Scientist: The target is a glutathione S-transferase N-terminal domain-containing protein from Thermoleophilia, with the sequence: MSHPRLFHRWKCPWCAAARQAAGNVEAPVAFVEVPRNRVDRDELEAVSGQRRVPVLVDGDTVVVGSQRIVRHFYATYGDDSFTRSIAELDLEIAALETIERPILDG

The starting minibinder is: EEDYWEIYLKAIKEAKGMSKEEIEEYMKKLAAEHGVDYSAIESDDDDSDDDDGMESFLRALYRYLLALAELNQ

The predicted pose of the binder on its target:
């Protein structure tokens, strides 16, 4: 069974949020560092249809964006203590979906 | 390494209910606290190849706070 893969950059702040969430729930994540220049991120585009990080590939599920990835980790690997955090993330994600361009990414 | 997630969560909490002008003042103070020029984060031209670090983070945060304020009108 393959580990979830987190496409990220070490210096990307929004990727750091995703990495912290993985640690909080002790998810066994393989980190895939992408090139600095978005034009060079062919593998990321192939798996997700776009070139910004972070992106989580967990089995057949592709999750784009830090808030959605944090929510995924808490919902999939977390226990009951994350229920309030998930509810707060749902509100944040709903707000993000009204903004027609990607933000909070690298 | 900076704790960007803590900065983000604090900003969301404190900016709740703020007007655009109040968010502007909040971000001026936050930029100054982190040694970032406010003019650099006020710009909405963030498609450059230098997306790493505090400047890029604060630029994205600023745009997000403004979007949240518009949704809560």
């Amino acid at each position: 069974m393959s580990h979830p893969r987190l496409f990220h950059r070490w210096k990307c702040p929004w990727c750091a949020a995703a990495r912290q969430a993985a640690g909080n729930v002790e998810a066994p994540v393989a980190f895939v560092e992408v090139p600095r220049n978005r034009v060079d991120r062919d593998e990321l585009e192939a798996v997700s249809g776009q070139r910004r990080v972070p992106v989580l590939v967990d089995g057949d599920t592709v999750v784009v964006g830090s808030q959605r990835i944090v929510r995924h980790f808490y919902a999939t690997y977390g226990d009951d203590s994350f229920t309030r955090s998930i509810a707060e993330l749902d509100l944040e994600i709903a707000a993000l979906e009204t903004i027609e361009r990607p933000i909070l990414d690298g | 390494e900076e704790d960007y997630w803590e900065i983000y969560l604090k900003a969301i909490k404190e900016a709740k209910g703020m007007s655009k002008e109040e968010i502007e003042e909040y971000m001026k103070k936050l930029a100054a606290e982190h040694g970032v020029d406010y003019s650099a984060i006020e710009s909405d031209d963030d498609d450059s190849d230098d997306d790493d670090g505090m400047e890029s983070f604060l630029r994205a945060l600023y745009r997000y706070l403004l979007a949240l304020a518009e949704l809560n009108q």

All structures and binding outcomes here come from computation, not from experiments.

What does A to K at position 60 do? The binder's alanine sits in helix 4, against the target's W14.

Colleague: It is predicted to strengthen binding, and the mutant becomes the parent sequence. K60 still meets W14, while the binder's Y64 trades a hydrogen bond to the backbone of target E92 for one to Q67 and also reaches W14. That rearrangement may explain the gain.

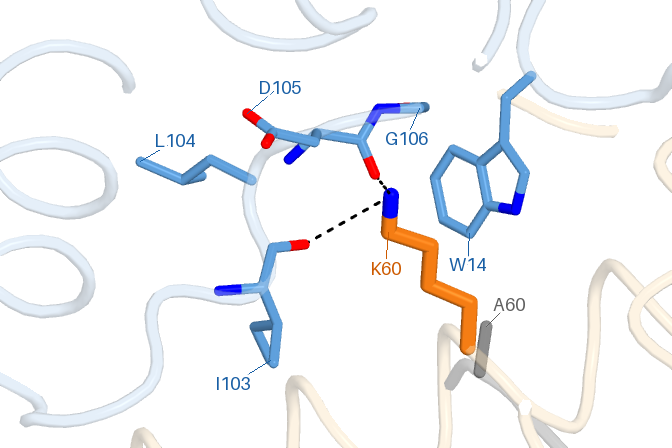
A to K at position 60 near target W14, with the old side chain gray, the new one orange and target residues blue. Only one of the repeated predictions is pictured each time, with dashes for its possible hydrogen bonds; the discussion ignores those that don't recur across predictions.

Scientist: And Y to F at position 8, in helix 1? The tyrosine rests on target W14 and hydrogen-bonds to Q67 and E92.

Colleague: This mutant ranks lower and cannot be placed reliably. Phenylalanine lacks the hydroxyl, so those hydrogen bonds probably matter in this arrangement.

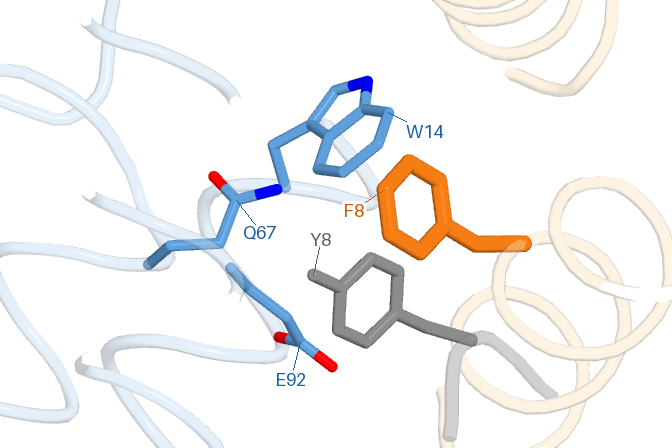
Y to F at position 8, with target W14, Q67 and E92.

Scientist: Consider D to Y at position 51, Y to R at 64, L to W at 68 and L to I at 71. Loop residue D51 forms salt bridges with target R38 and R41, Y64 meets target W14, Q67 and L96, and both leucines lie by target A95.

Colleague: The mutant is far less likely to bind, by the model. Its position is uncertain. Losing both the acid and the aromatic ring at 64 could be costly, but the effects are entangled.

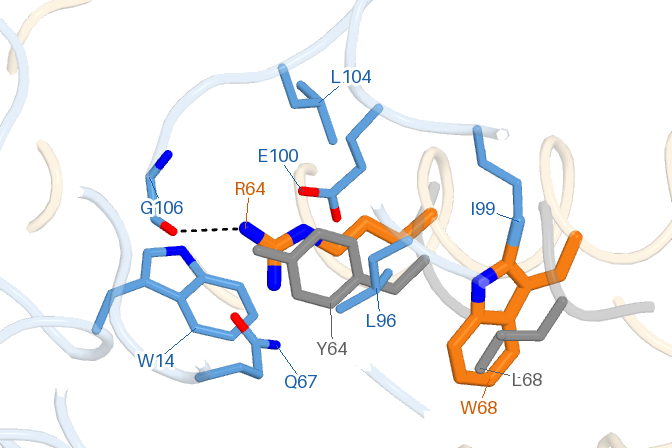
Y to R at position 64 and L to W at 68, near target W14, Q67 and L96.

Scientist: What about D to M at positions 44 and 46, D to N at 50 and A to R at 67? These loop aspartates at most graze target arginines, and A67 in helix 4 contacts target I99.

Colleague: They are predicted to weaken binding, and no dependable complex emerges. Reduced negative charge near the arginines or crowding at I99 might contribute.

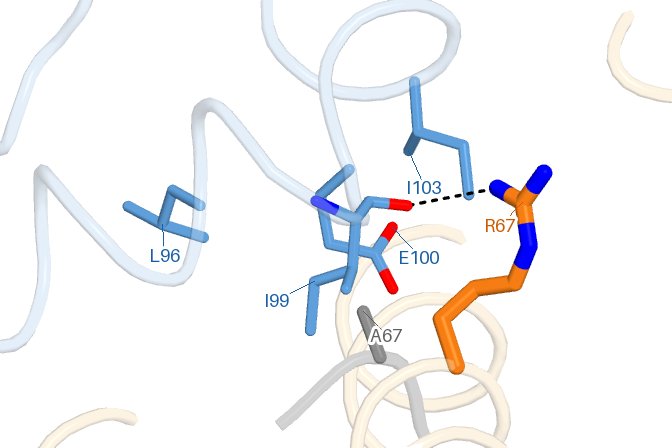
A to R at position 67, with target L96, I99 and E100.

Scientist: Take Y to N at position 8, D to E at 49, D to F at 51 and L to P at 68. Y8 contacts target W14, Q67 and E92, and D51 pairs with target R38 and R41. D49 only brushes target R38, and L68 target E92 and A95.

Colleague: That ranks far lower, with no trustworthy placement. A ring and an acid disappear, and proline may disrupt helix 4, so several causes are plausible.

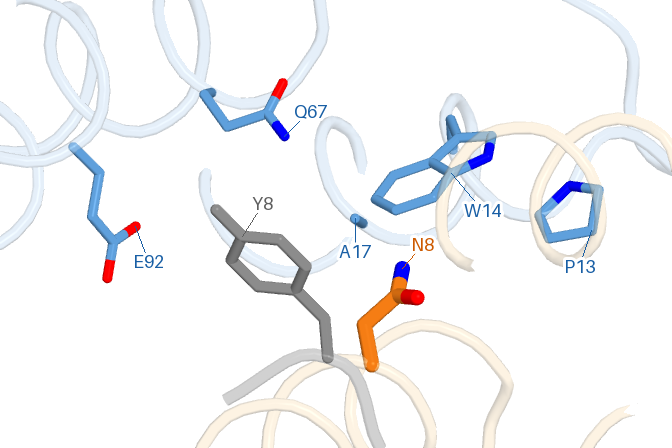
Y to N at position 8, overlaid on the parent's pose, with target W14, Q67 and E92.

Scientist: How does F to A at position 57 fare? This helix 4 ring lies against target P13 and W14.

Colleague: The mutant is predicted to bind more weakly. A57 keeps P13 but loses W14, and the binder's Y8 and Y64 lose hydrogen bonds to target E92 and Q67, respectively. The ring probably helps seat the surrounding interface.

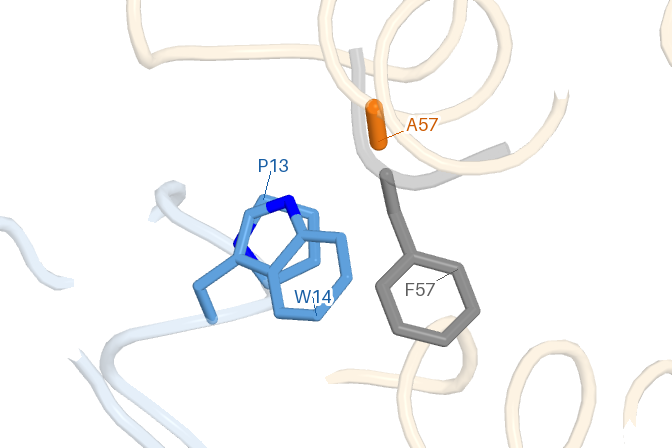
F to A at position 57, with target P13 and W14.

Scientist: Suppose we combine D to T at position 3, D to E at 52, L to F at 61 and A to W at 67. D3 has no stable contact, loop residue D52 pairs with target R9 and R36, L61 grazes target W14, and A67 meets target I99.

Colleague: Binding is predicted to diminish sharply, and the geometry is unresolved. The enlarged helix 4 side chains may not fit, though no replacement is isolated.

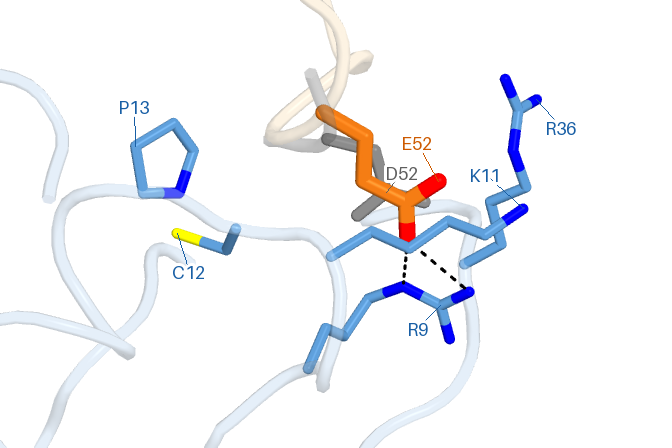
D to E at position 52, near target R9, K11 and R36.

Scientist: And F to Y at position 57, K to L at 60, L to Y at 61 and L to I at 68? The first three border target W14, while L68 skims target E92 and A95.

Colleague: This ranks much lower and has no convincing docked structure. Changing so many neighbors of W14 together may spoil the fit around it.

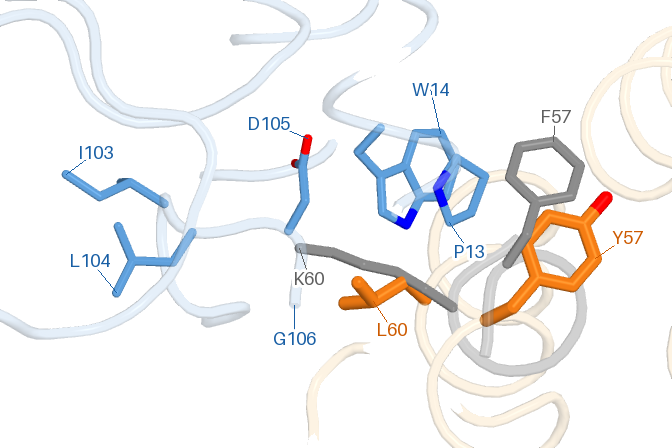
K to L at position 60 and F to Y at 57, near target P13 and W14.

Scientist: What of D to R at position 44, D to Y at 51, F to L at 57 and L to A at 71? D44 has no lasting partner, D51 pairs with target R38 and R41, F57 covers target P13 and W14, and L71 meets target A95.

Colleague: By the model, binding is much less likely. Without a reliable structure, I can only suspect the loss of the acid at 51 and the ring at 57.

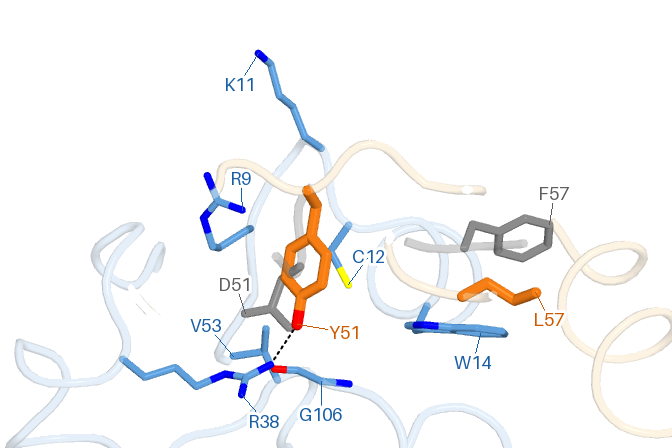
D to Y at position 51 and F to L at 57, with target C12, W14 and R38.

Scientist: Now take D to Q at position 44, D to K at 49, D to E at 50 and K to L at 60. D44 is unengaged, D49 and D50 brush target R38 and R36, respectively, and K60 leans on target W14.

Colleague: Together they are predicted to weaken binding. E50 gains a salt bridge to R36 and L60 retains W14, so the contacts offer little explanation. Placing lysine near the target's arginines might hurt.

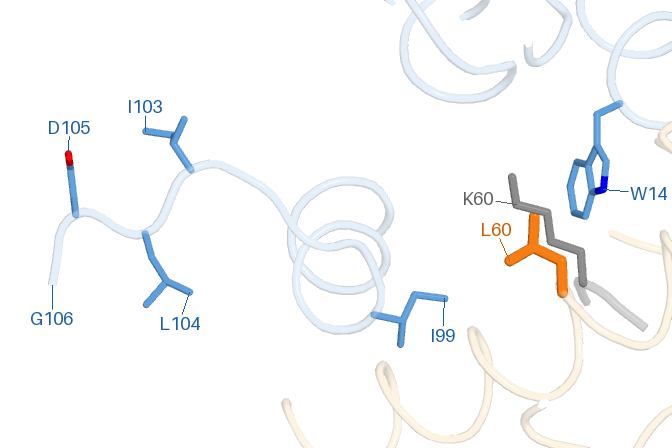
K to L at position 60, near target W14, I103 and L104.

Scientist: What about D to E at position 50 alone, given its faint contact with target R36?

Colleague: It ranks about the same and is not carried forward. The longer acid forms a salt bridge with R36, perhaps offset by the cost of restraining a flexible side chain.

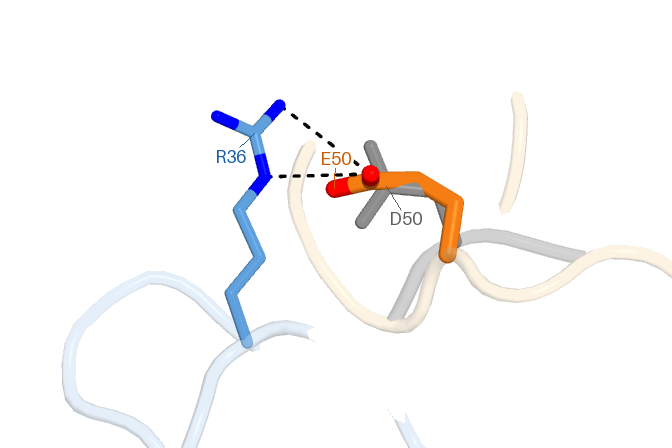
D to E at position 50, with target R36.

Scientist: And K to F at position 60, beside target W14?

Colleague: That mutant is predicted to bind far more weakly, with no clear docking position. A rigid ring may fit poorly where alanine, leucine and lysine can all be accommodated.

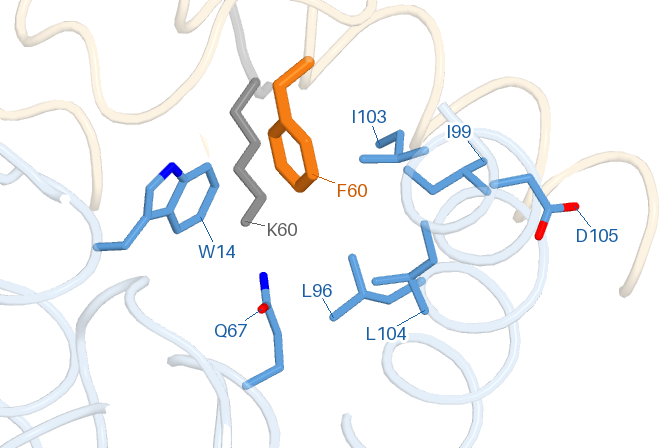
K to F at position 60, near target W14, Q67 and L96.

Scientist: How about F to Y at position 57 by itself, where the ring meets target P13 and W14?

Colleague: It ranks lower, and its placement is doubtful. Since alanine also loses ground, the site seems to prefer a sizable nonpolar group without an added hydroxyl.

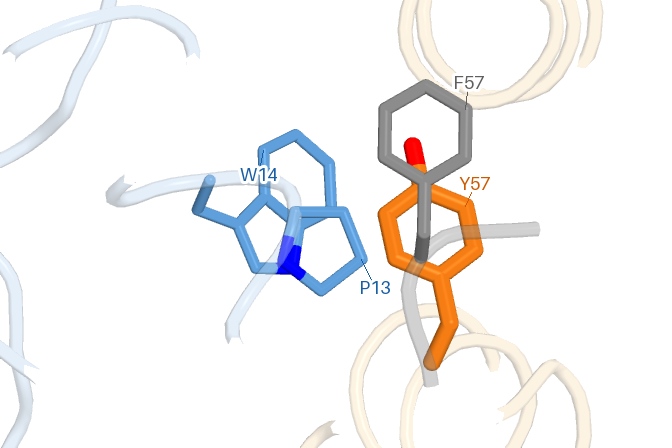
F to Y at position 57, with target P13 and W14.

Scientist: What does L to I at position 71 do? The leucine, late in helix 4, touches target A95.

Colleague: Predicted binding is essentially unchanged, so the parent sequence still carries only K60. I71 adds target L96 and I99, but the binder's Y64 loses its W14 contact and Q67 hydrogen bond, which may cancel the gain.

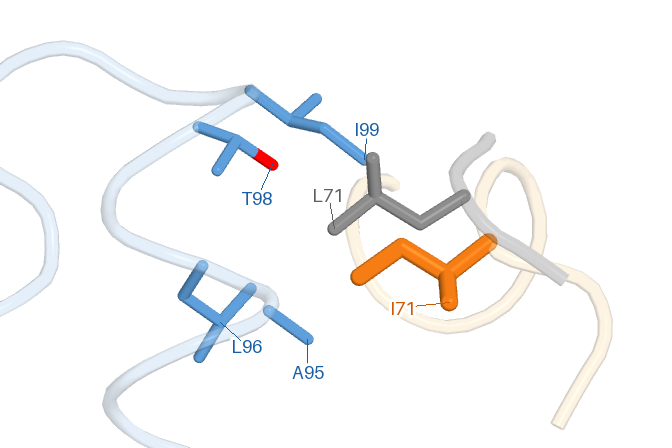
L to I at position 71, with target A95, L96 and I99.

Scientist: Consider D to N at position 3, W to V at 5, K to R at 13 and Y to Q at 64. D3 and K13 lack steady partners, W5 in helix 1 meets target A17, and Y64 contacts target W14, Q67 and L96.

Colleague: These are predicted to boost binding greatly, giving a new parent sequence. The binder shifts. V5 contacts target A17, Q20 and V70, and the binder's E1, E2 and V5 hydrogen-bond to Q20, which N3 just brushes. E1 also pairs with target R19, and R13 with target E88, despite the like charge of target R84 nearby. Q64 keeps the Q67 hydrogen bond and L96 contact. Y8 loses its bond to target E92, and D51 its bridge to target R41. Smaller side chains at 5 and 64 may let helix 1 settle more closely, but no single replacement can take the credit.

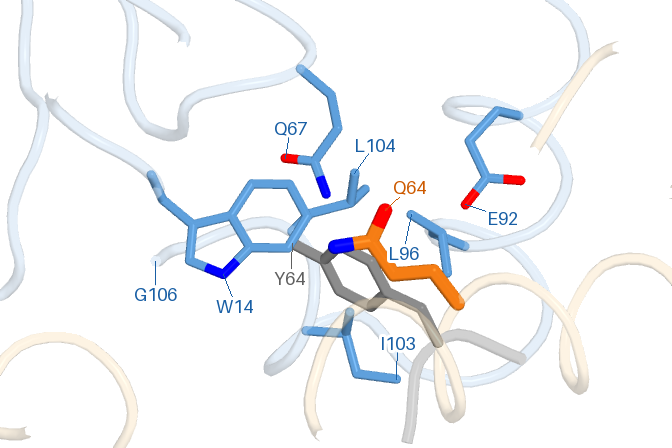
Y to Q at position 64, near target W14, Q67 and L96.

Scientist: What happens with L to Q at position 9, D to R at 51, D to E at 52 and E to K at 70? L9 now lies against target Y74 and L89, D51 grazes target P13, D52 pairs with target R9 and R36, and E70 touches target I99.

Colleague: The mutant ranks far lower. Q9, R51 and K70 hold no stable contacts, and E52 keeps the R9 bridge but loses R36. The binder's I12 also leaves target E88 and L89. Poorer helix 1 packing and a less acidic loop are likely contributors.

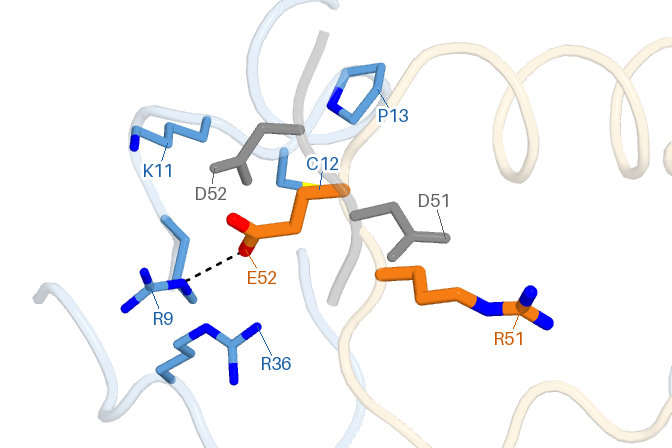
D to E at position 52 and D to R at 51, near target R9, K11 and R36.

Scientist: And Y to F at position 8, D to E at 51, G to S at 53 and Q to N at 64? Y8 contacts target W14, Q67 and L89, D51 and G53 skim target P13, and Q64 meets target Q67 and L96.

Colleague: This mutant is predicted to bind more tightly and becomes the parent sequence. F8 adds target A17 and V70. E51 contacts target C12, pairs with R41 and hydrogen-bonds to the V53 backbone. S53 stays peripheral, and N64 keeps L96 but loses Q67. The binder's L68 settles onto target L91 and A95. F8 ranks lower in the earlier setting, but this mutant's parent already lacks the tyrosine's hydrogen bonds, so the hydroxyl may be dispensable. The individual contributions remain unknown.

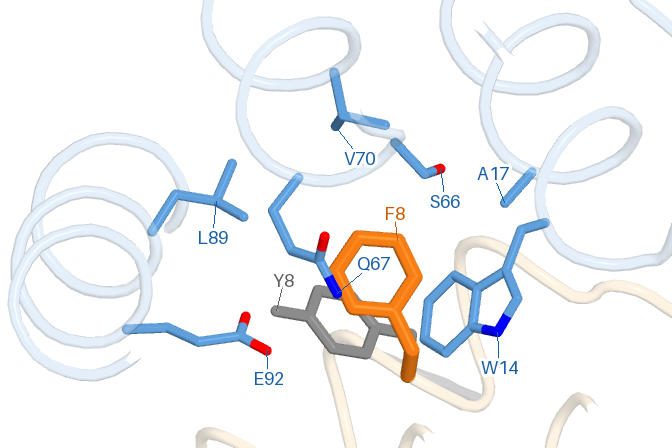
Y to F at position 8, with target W14, A17, V70 and L89.

Scientist: Which design ranks highest overall?

Colleague: That mutant, which ranks far above the start. It carries N3, V5, F8, R13, E51, S53, K60 and N64: EENYVEIFLKAIREAKGMSKEEIEEYMKKLAAEHGVDYSAIESDDDDSDDEDSMESFLRKLYRNLLALAELNQ

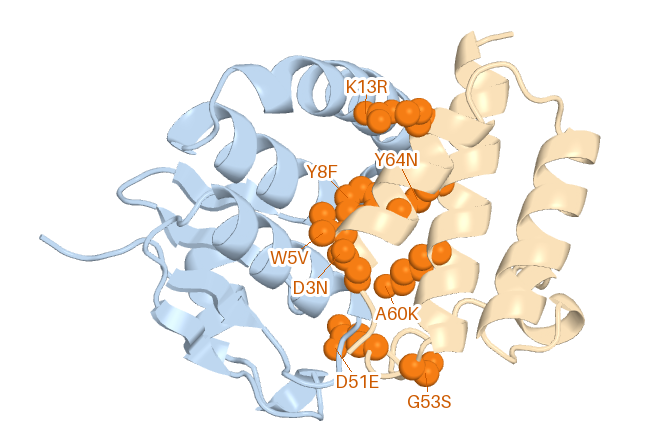
The final complex, with the target pale blue, the binder pale orange and side chains that differ from the start as orange spheres.

Scientist: What does this target want from a binder?

Colleague: The predictions favor surrounding target W14 with the binder's F57, K60, L61 and an aromatic ring at 8, whose hydroxyl seems useful only when it has partners. In helix 1, they favor nonpolar residues at 5 and 9 against target A17, V70, Y74 and L89, flanked by polar contacts to target R19, Q20 and E88. Acids at binder positions 51 and 52 suit target R41 and R9, while a modest polar residue at 64 and aliphatic ones at 67, 68 and 71 line the target helix from L91 to I99. Much of this rests on combined replacements.

Single replacements argue against phenylalanine at 60 and alanine or tyrosine at 57. Less directly, the predictions discourage bulk at 67, proline in helix 4, a polar residue at 9 and removing negative charge from the loop.